A surface that mixes charged and polar side chains with a few greasy ones poses a chemical problem: a binder must displace water while replacing the hydrogen bonds that water supplied. Here that surface spans helices, strands and loops of a bacterial OmpA-like domain-containing protein.

The target sequence: MMLAAQAVHFDYDSAEVRPTDTVRMELVARYLNAQPTFYLLVEGHCDERGTEQYNLTLGQRRAQSVRDALMKFGISPERVQTISYGEKVPVIASSDEVSYEENRRGEFVVYRPTEATSPAPTPVIVP

The starting 84-residue minibinder: NEEEAEILAELLQELLADDDDSSDQTLISIRVYPSSFGRRDYPPPPVLVTFEDKNGLPNTYALSERDYRDIKERARRELERLRR

A model of the two together, with the target as the first chain:
Amino acid sequence: MMLAAQAVHFDYDSAEVRPTDTVRMELVARYLNAQPTFYLLVEGHCDERGTEQYNLTLGQRRAQSVRDALMKFGISPERVQTISYGEKVPVIASSDEVSYEENRRGEFVVYRPTEATSPAPTPVIVP
Amino acid sequence: NEEEAEILAELLQELLADDDDSSDQTLISIRVYPSSFGRRDYPPPPVLVTFEDKNGLPNTYALSERDYRDIKERARRELERLRR
């Protein structure tokens, strides 16, 4: 089941999970606890303001903050993978405040490790 | 070659390091996916760079193919400079 409706949002230039999103985090944690074989991918996103490098880092901080919050609800960190897309995958590719708010987000993708769409890191250094 | 890979890892760590430089991350993989393993609706396949933090947890960054190619070329030039 997709948890896209449970996305969390961030203030400008912040990686802090909003207190108002705590209920969503608890709901996500309850779902994962009921499905012990499921893993979670947290996708961190930013609006376009700033450099692409800065936003890659900020997106990762956002995803890590979500993982940390889920740990407080009893989710093992090994079950939560994080990826940052920086500013490259906007919900709305516009330069207004409504679009910026929607783009500053952490999205949730639930997967089982054997699914074809699962991003699983493999320790390989490619030339 | 291992020397180029080490320089590449250092450049990637510098590029993706936090401003506070307290991040203690080690590069563990670079994956180039001509067909996406994640989402098929994304633009042409990202280069996924994964670091392991001090707690042994993986953190992944999705770079464009162009950005990765530029960093890889910079690593090759740095290696050549060191060997002169």

Nothing here is measured; every structure and outcome comes from computational prediction.

Initially, the binder's third strand pairs with the target's backbone at Thr82 and Ser84, while its first helix leans on target Gln53 and Leu56. Substitutions always refer to the binder, and each variant is compared with the running best.

## Position 48

Binder Leu48, in the second strand, only grazes target Ile83. What does its isomer do, in L48I? The substitution is predicted to be damaging, and no reliable binding arrangement emerges. So faint a contact explains little; branching nearer the backbone may disturb the binder's own packing.

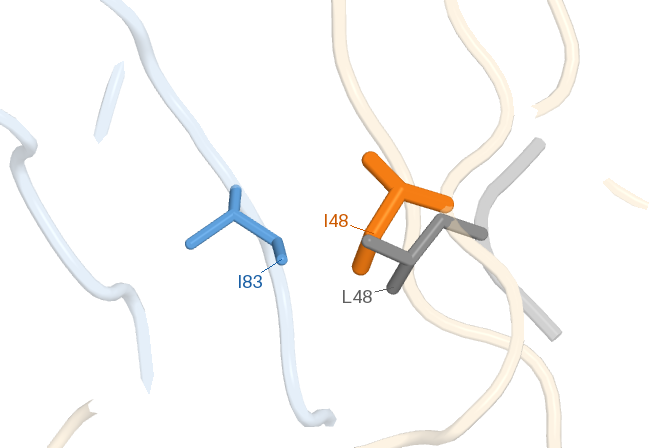
L48I beside target Ile83, with the old side chain gray, the new one orange and target residues blue. Throughout, dashed lines are the polar contacts of just the one model drawn; the description keeps to bonds found in a majority of the models.

## Position 62

Binder Ala62 rests against target Ile83 and Tyr85 and pairs its backbone with Ser84. What happens with the much larger ring of A62F? Predicted binding is weaker. The model cannot place this variant confidently, perhaps because the paired strands leave no room for a ring.

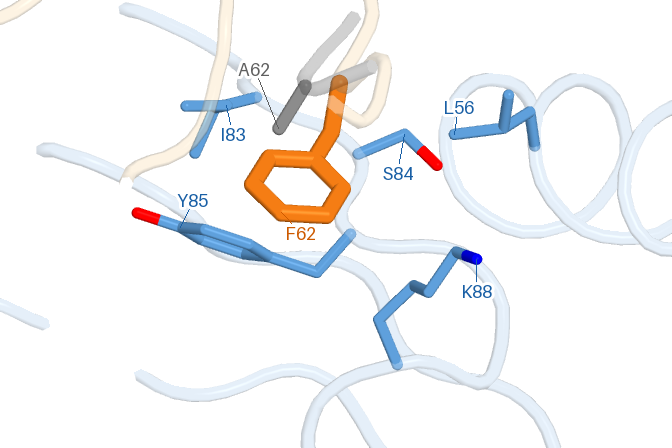
A62F overlaid on the earlier pose, with target Ile83, Ser84 and Tyr85.

## Positions 38 and 57

Binder Gly38 sits in a loop without lasting target contact, while Leu57, in the third strand, lies against target Arg67 and Pro77. How do G38P and L57N fare together? The variant is inferior by the score, and its placement is uncertain. Either stiffening the loop or making a greasy contact polar could be responsible.

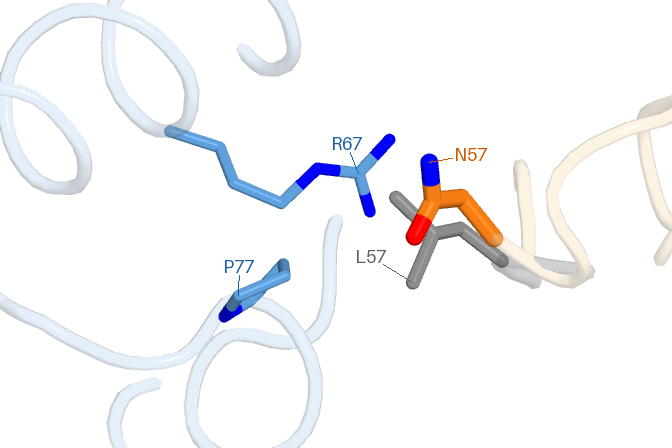
L57N overlaid on the earlier pose, with target Arg67 and Pro77.

## Position 58

In the third strand, binder Pro58 hydrogen-bonds through its backbone to target Arg67. What follows from P58R? It is predicted to be advantageous and becomes the running best. The backbone now bonds to target Thr82 too, plausibly because removing proline's ring frees both the backbone geometry and an amide hydrogen.

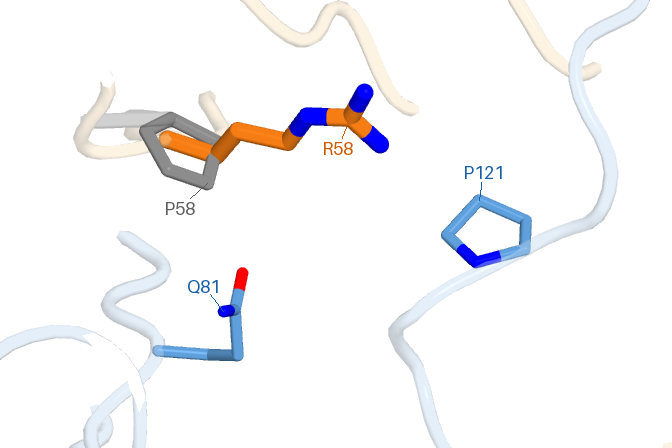
P58R with target Gln81 and Pro121.

## Position 72

Binder Lys72, in the second helix, touches target Pro127. What does shortening it with K72S do? Predicted binding is essentially unchanged, so lysine stays. The contact disappears and the binder shifts: its Arg39 gains a salt bridge to target Glu107 but approaches the similarly charged Arg105, and its Leu63 leaves target Leu56. These changes may offset one another.

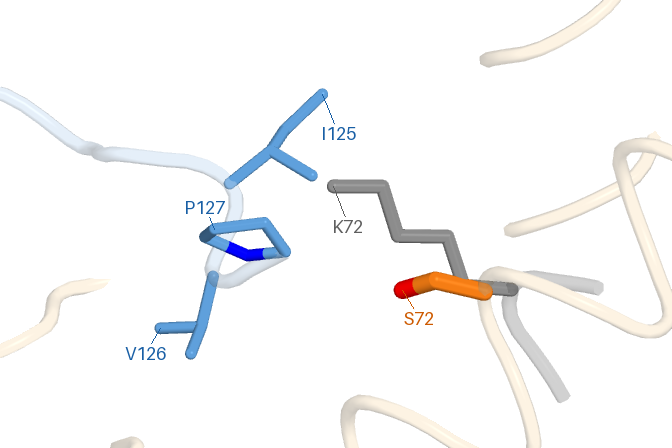
K72S with target Ile125, Val126 and Pro127.

## Position 29

In the running best, binder Ser29 of the first strand has no persistent target partner. What comes of S29F? The substitution is predicted to be tolerated, without gain, and is not kept. The ring meets target Thr122, but the pose moves and binder Leu15 loses a backbone hydrogen bond to target Gln53, possibly an even trade.

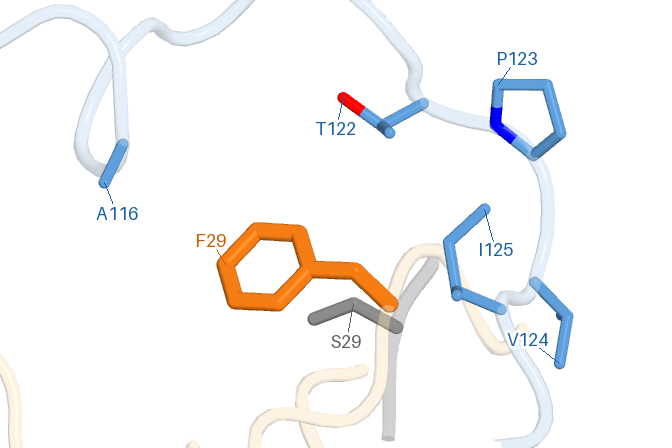
S29F with target Thr122, Pro123 and Val124.

## Position 17

Binder Ala17, just past the first helix, brushes target Thr57. How does A17P fare? It is inferior by the score. Proline settles against Thr57, binder Leu15 switches its backbone bond from target Gln53 to Thr57, and binder Ser29 reaches target Val124. However, binder Leu16 leaves target Leu56, and binder Asp18 loses a salt bridge to target Arg61. The rigid ring probably displaces its neighbours.

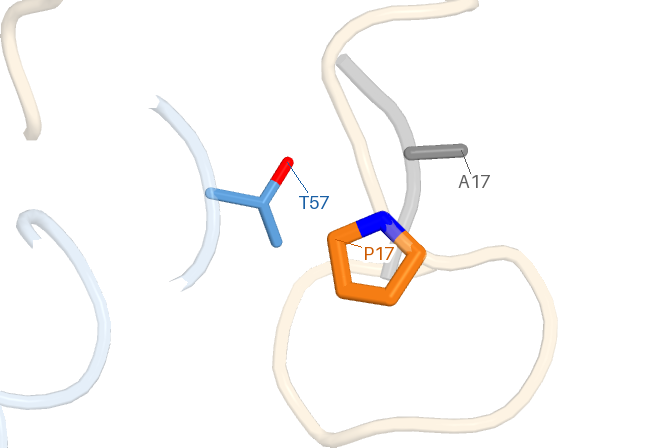
A17P with target Thr57.

## Position 59

Binder Asn59, in the third strand, lies against target Gln60 and Gln64 and hydrogen-bonds to Arg67 and Thr82. What does one extra methylene do, in N59Q? Predicted binding is much weaker, with no dependable pose. The amide is the same, so its reach seems to matter.

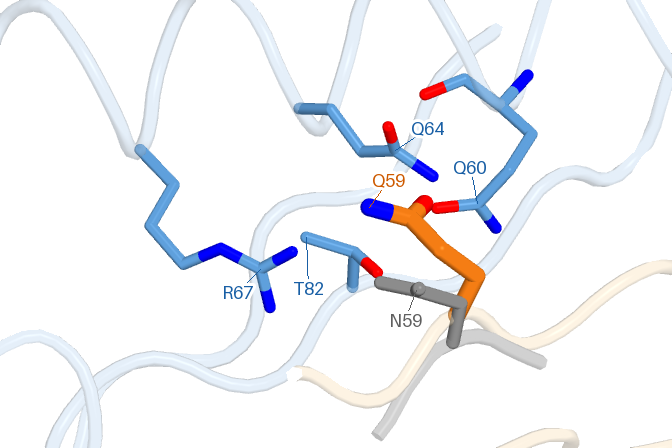
N59Q overlaid on the earlier pose, with target Gln60, Gln64, Arg67 and Thr82.

## Position 43

Binder Pro43 lies in a loop with no regular target contact. What should we expect of P43H? The variant is far superior by the score and becomes the running best. Histidine finds no steady partner either. The binder shifts, bringing its Arg39 near target Arg105 and its Leu63 off target Leu56. These contacts do not explain the gain; releasing proline's constraint may let the loop sit better.

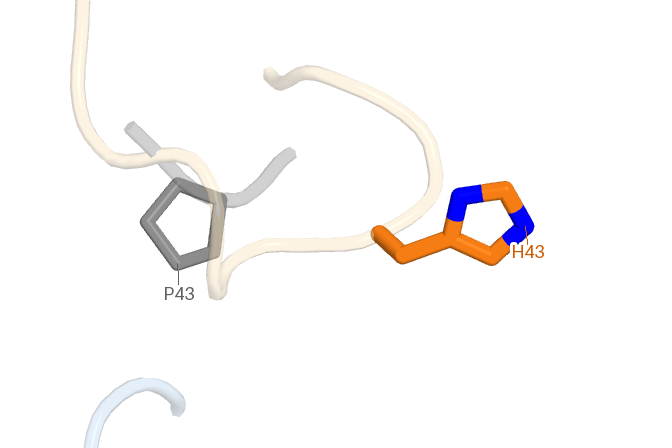
P43H, with the old binder overlaid on the new pose and no target residue close enough to draw.

## Positions 60 and 67

Binder Thr60, in the third strand, makes backbone bonds to target Gln60, Thr82 and Ser84 and touches Ile83. Binder Asp67, in the second helix, sits near another acid, target Glu52. What do T60I and D67L do together? Predicted binding is stronger, and both enter the running best.

Ile60 keeps threonine's contacts, while Leu67 rests against Glu52. Binder Ser64 gains hydrogen bonds to Glu52 and binder Leu63 returns to target Leu56, although binder Arg58 loses its bond to target Arg67. Relief of charge repulsion is plausible, but this variant alone cannot apportion the credit.

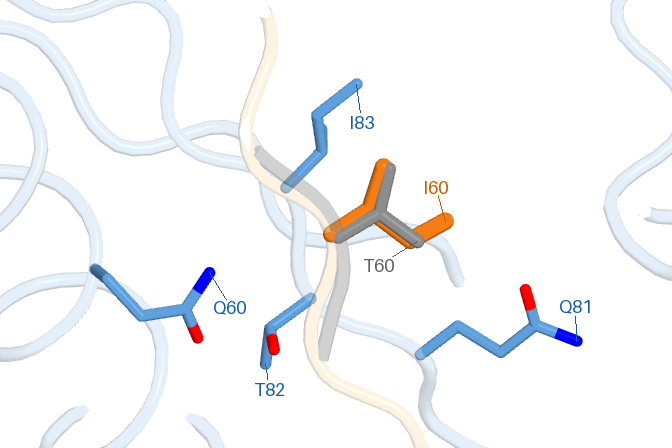
T60I with target Gln60, Gln81, Thr82 and Ile83.

## Position 16

Binder Leu16, in the first helix, lies against target Leu56. How does an aromatic side chain fare, in L16F? The score hardly moves, and leucine stays. The ring touches both Leu56 and target Gln53, but the extra contact apparently adds little.

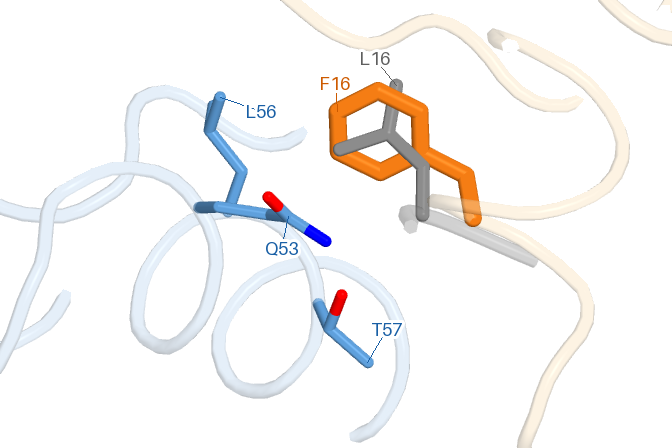
L16F with target Gln53, Leu56 and Thr57.

## Position 16 again

And what if binder Leu16, still against target Leu56, changes shape through L16I? This is predicted to be tolerated, but is not adopted. Isoleucine leaves Leu56 and merely skims target Thr57, suggesting that this contact is dispensable in the running best.

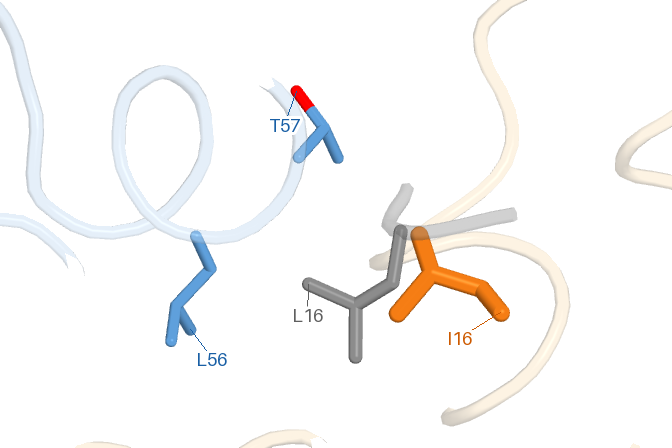
L16I with target Leu56 and Thr57.

## Positions 59 and 63

Binder Asn59 touches target Gln60 and bonds to Arg67 and Thr82, while Leu63, on the same strand, covers target Leu56. What results from N59H with L63D? The pair is predicted to be severely damaging, and the model finds no convincing arrangement. Histidine may misfit the amide's niche, or aspartate may bring charge against a greasy patch; their effects cannot be separated.

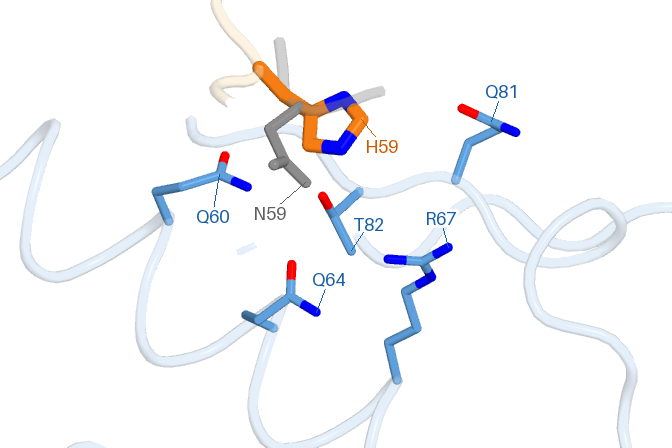
N59H with target Gln60, Gln64, Arg67, Gln81 and Thr82.

## Positions 21 and 58

Binder Asp21, in a loop, has no consistent target contact, and Arg58 now only skirts target Arg67, Gln81 and Thr82. How do D21H and R58L fare? Predicted binding is far weaker, with no trustworthy pose. Such sparse contacts leave this unexplained, and either substitution could be responsible.

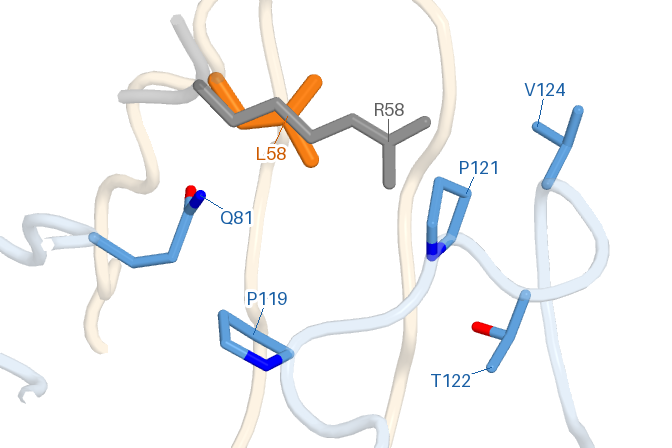
R58L with target Gln81, Pro119, Pro121, Thr122 and Val124.

## Position 60 again

Binder Ile60 bonds through its backbone to target Gln60, Thr82 and Ser84 and touches Ile83. What happens when I60T restores threonine? The variant is level by the score, so isoleucine remains. The contacts are identical, as suits a position working mainly through its backbone. This points to D67L as the source of the earlier pair's gain.

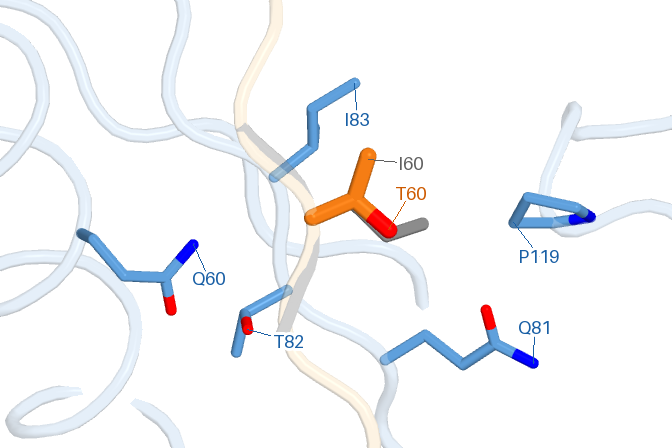
I60T with target Gln60, Gln81, Thr82 and Ile83.

## Position 59 again

Binder Asn59 still touches target Gln60 and bonds to Arg67 and Thr82. What does N59Q do in the present running best? It is predicted to be damaging. Glutamine stays against Gln60 but loses both hydrogen bonds, supporting the inference that asparagine's length positions the amide for them.

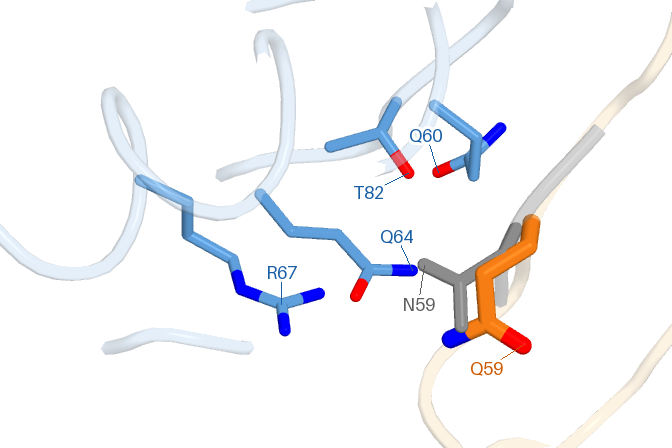
N59Q with target Gln60, Gln64, Arg67 and Thr82.

## Position 42

Binder Tyr42, in a loop, nestles against target Tyr85, Lys88 and Val89. What does Y42H do? Predicted binding is weaker. Histidine retains only Val89, and the pose shifts. Binder Arg31 reaches target Pro121, but binder Arg39 loses its salt bridge to target Glu43 and moves away from Tyr85 and Arg105. Tyrosine's larger ring probably anchors the loop.

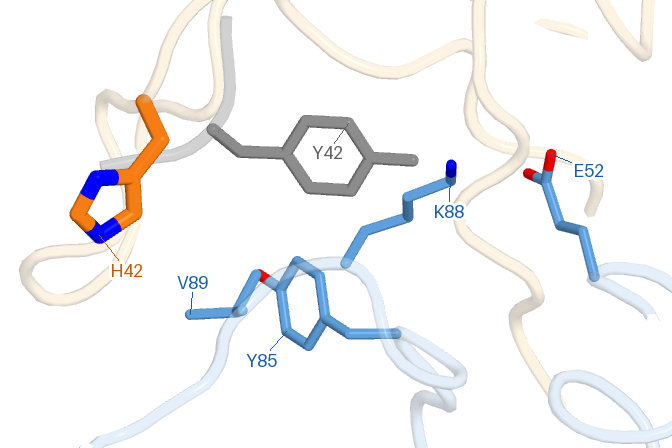
Y42H with target Glu52, Tyr85, Lys88 and Val89.

## What this target wants

The best design carries P43H, P58R, T60I and D67L. It is far superior to the start by the score, with a confidently modelled interface.

Its sequence: NEEEAEILAELLQELLADDDDSSDQTLISIRVYPSSFGRRDYHPPPVLVTFEDKNGLRNIYALSERLYRDIKERARRELERLRR

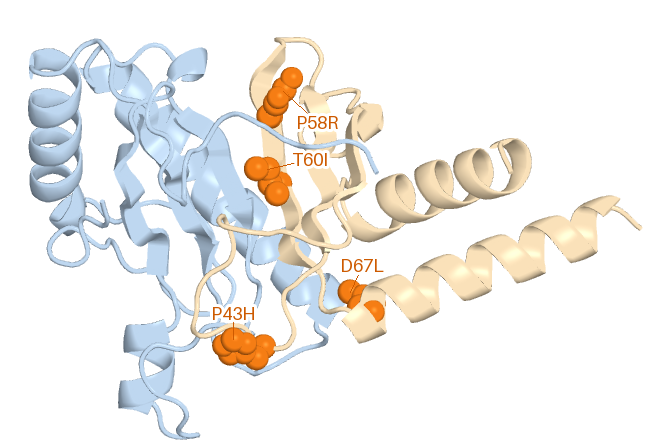
The final complex, with the target pale blue, the binder pale orange and side chains that differ from the start as orange spheres.

The predictions favor a binder strand paired with target Thr82 and Ser84. Along it, they favor asparagine at 59 for hydrogen bonds to target Arg67 and Thr82, either threonine or isoleucine at 60, and a small residue at 62. Binder Leu57 and Leu63 supply greasy contacts, though neither is tested alone.

Beside the strand, the predictions favor tyrosine at binder position 42 against target Tyr85, Lys88 and Val89, with binder Arg39 bridging to target Glu43 and Glu107. At binder position 67, uncharged leucine suits target Glu52 better than another acid. Binder positions 16, 29 and 72 tolerate the changes tried.

The model prefers histidine at binder position 43 and arginine at 58 to the original prolines. It also disfavors proline at 17, isoleucine at 48, a bulky ring at 62 and a longer amide at 59.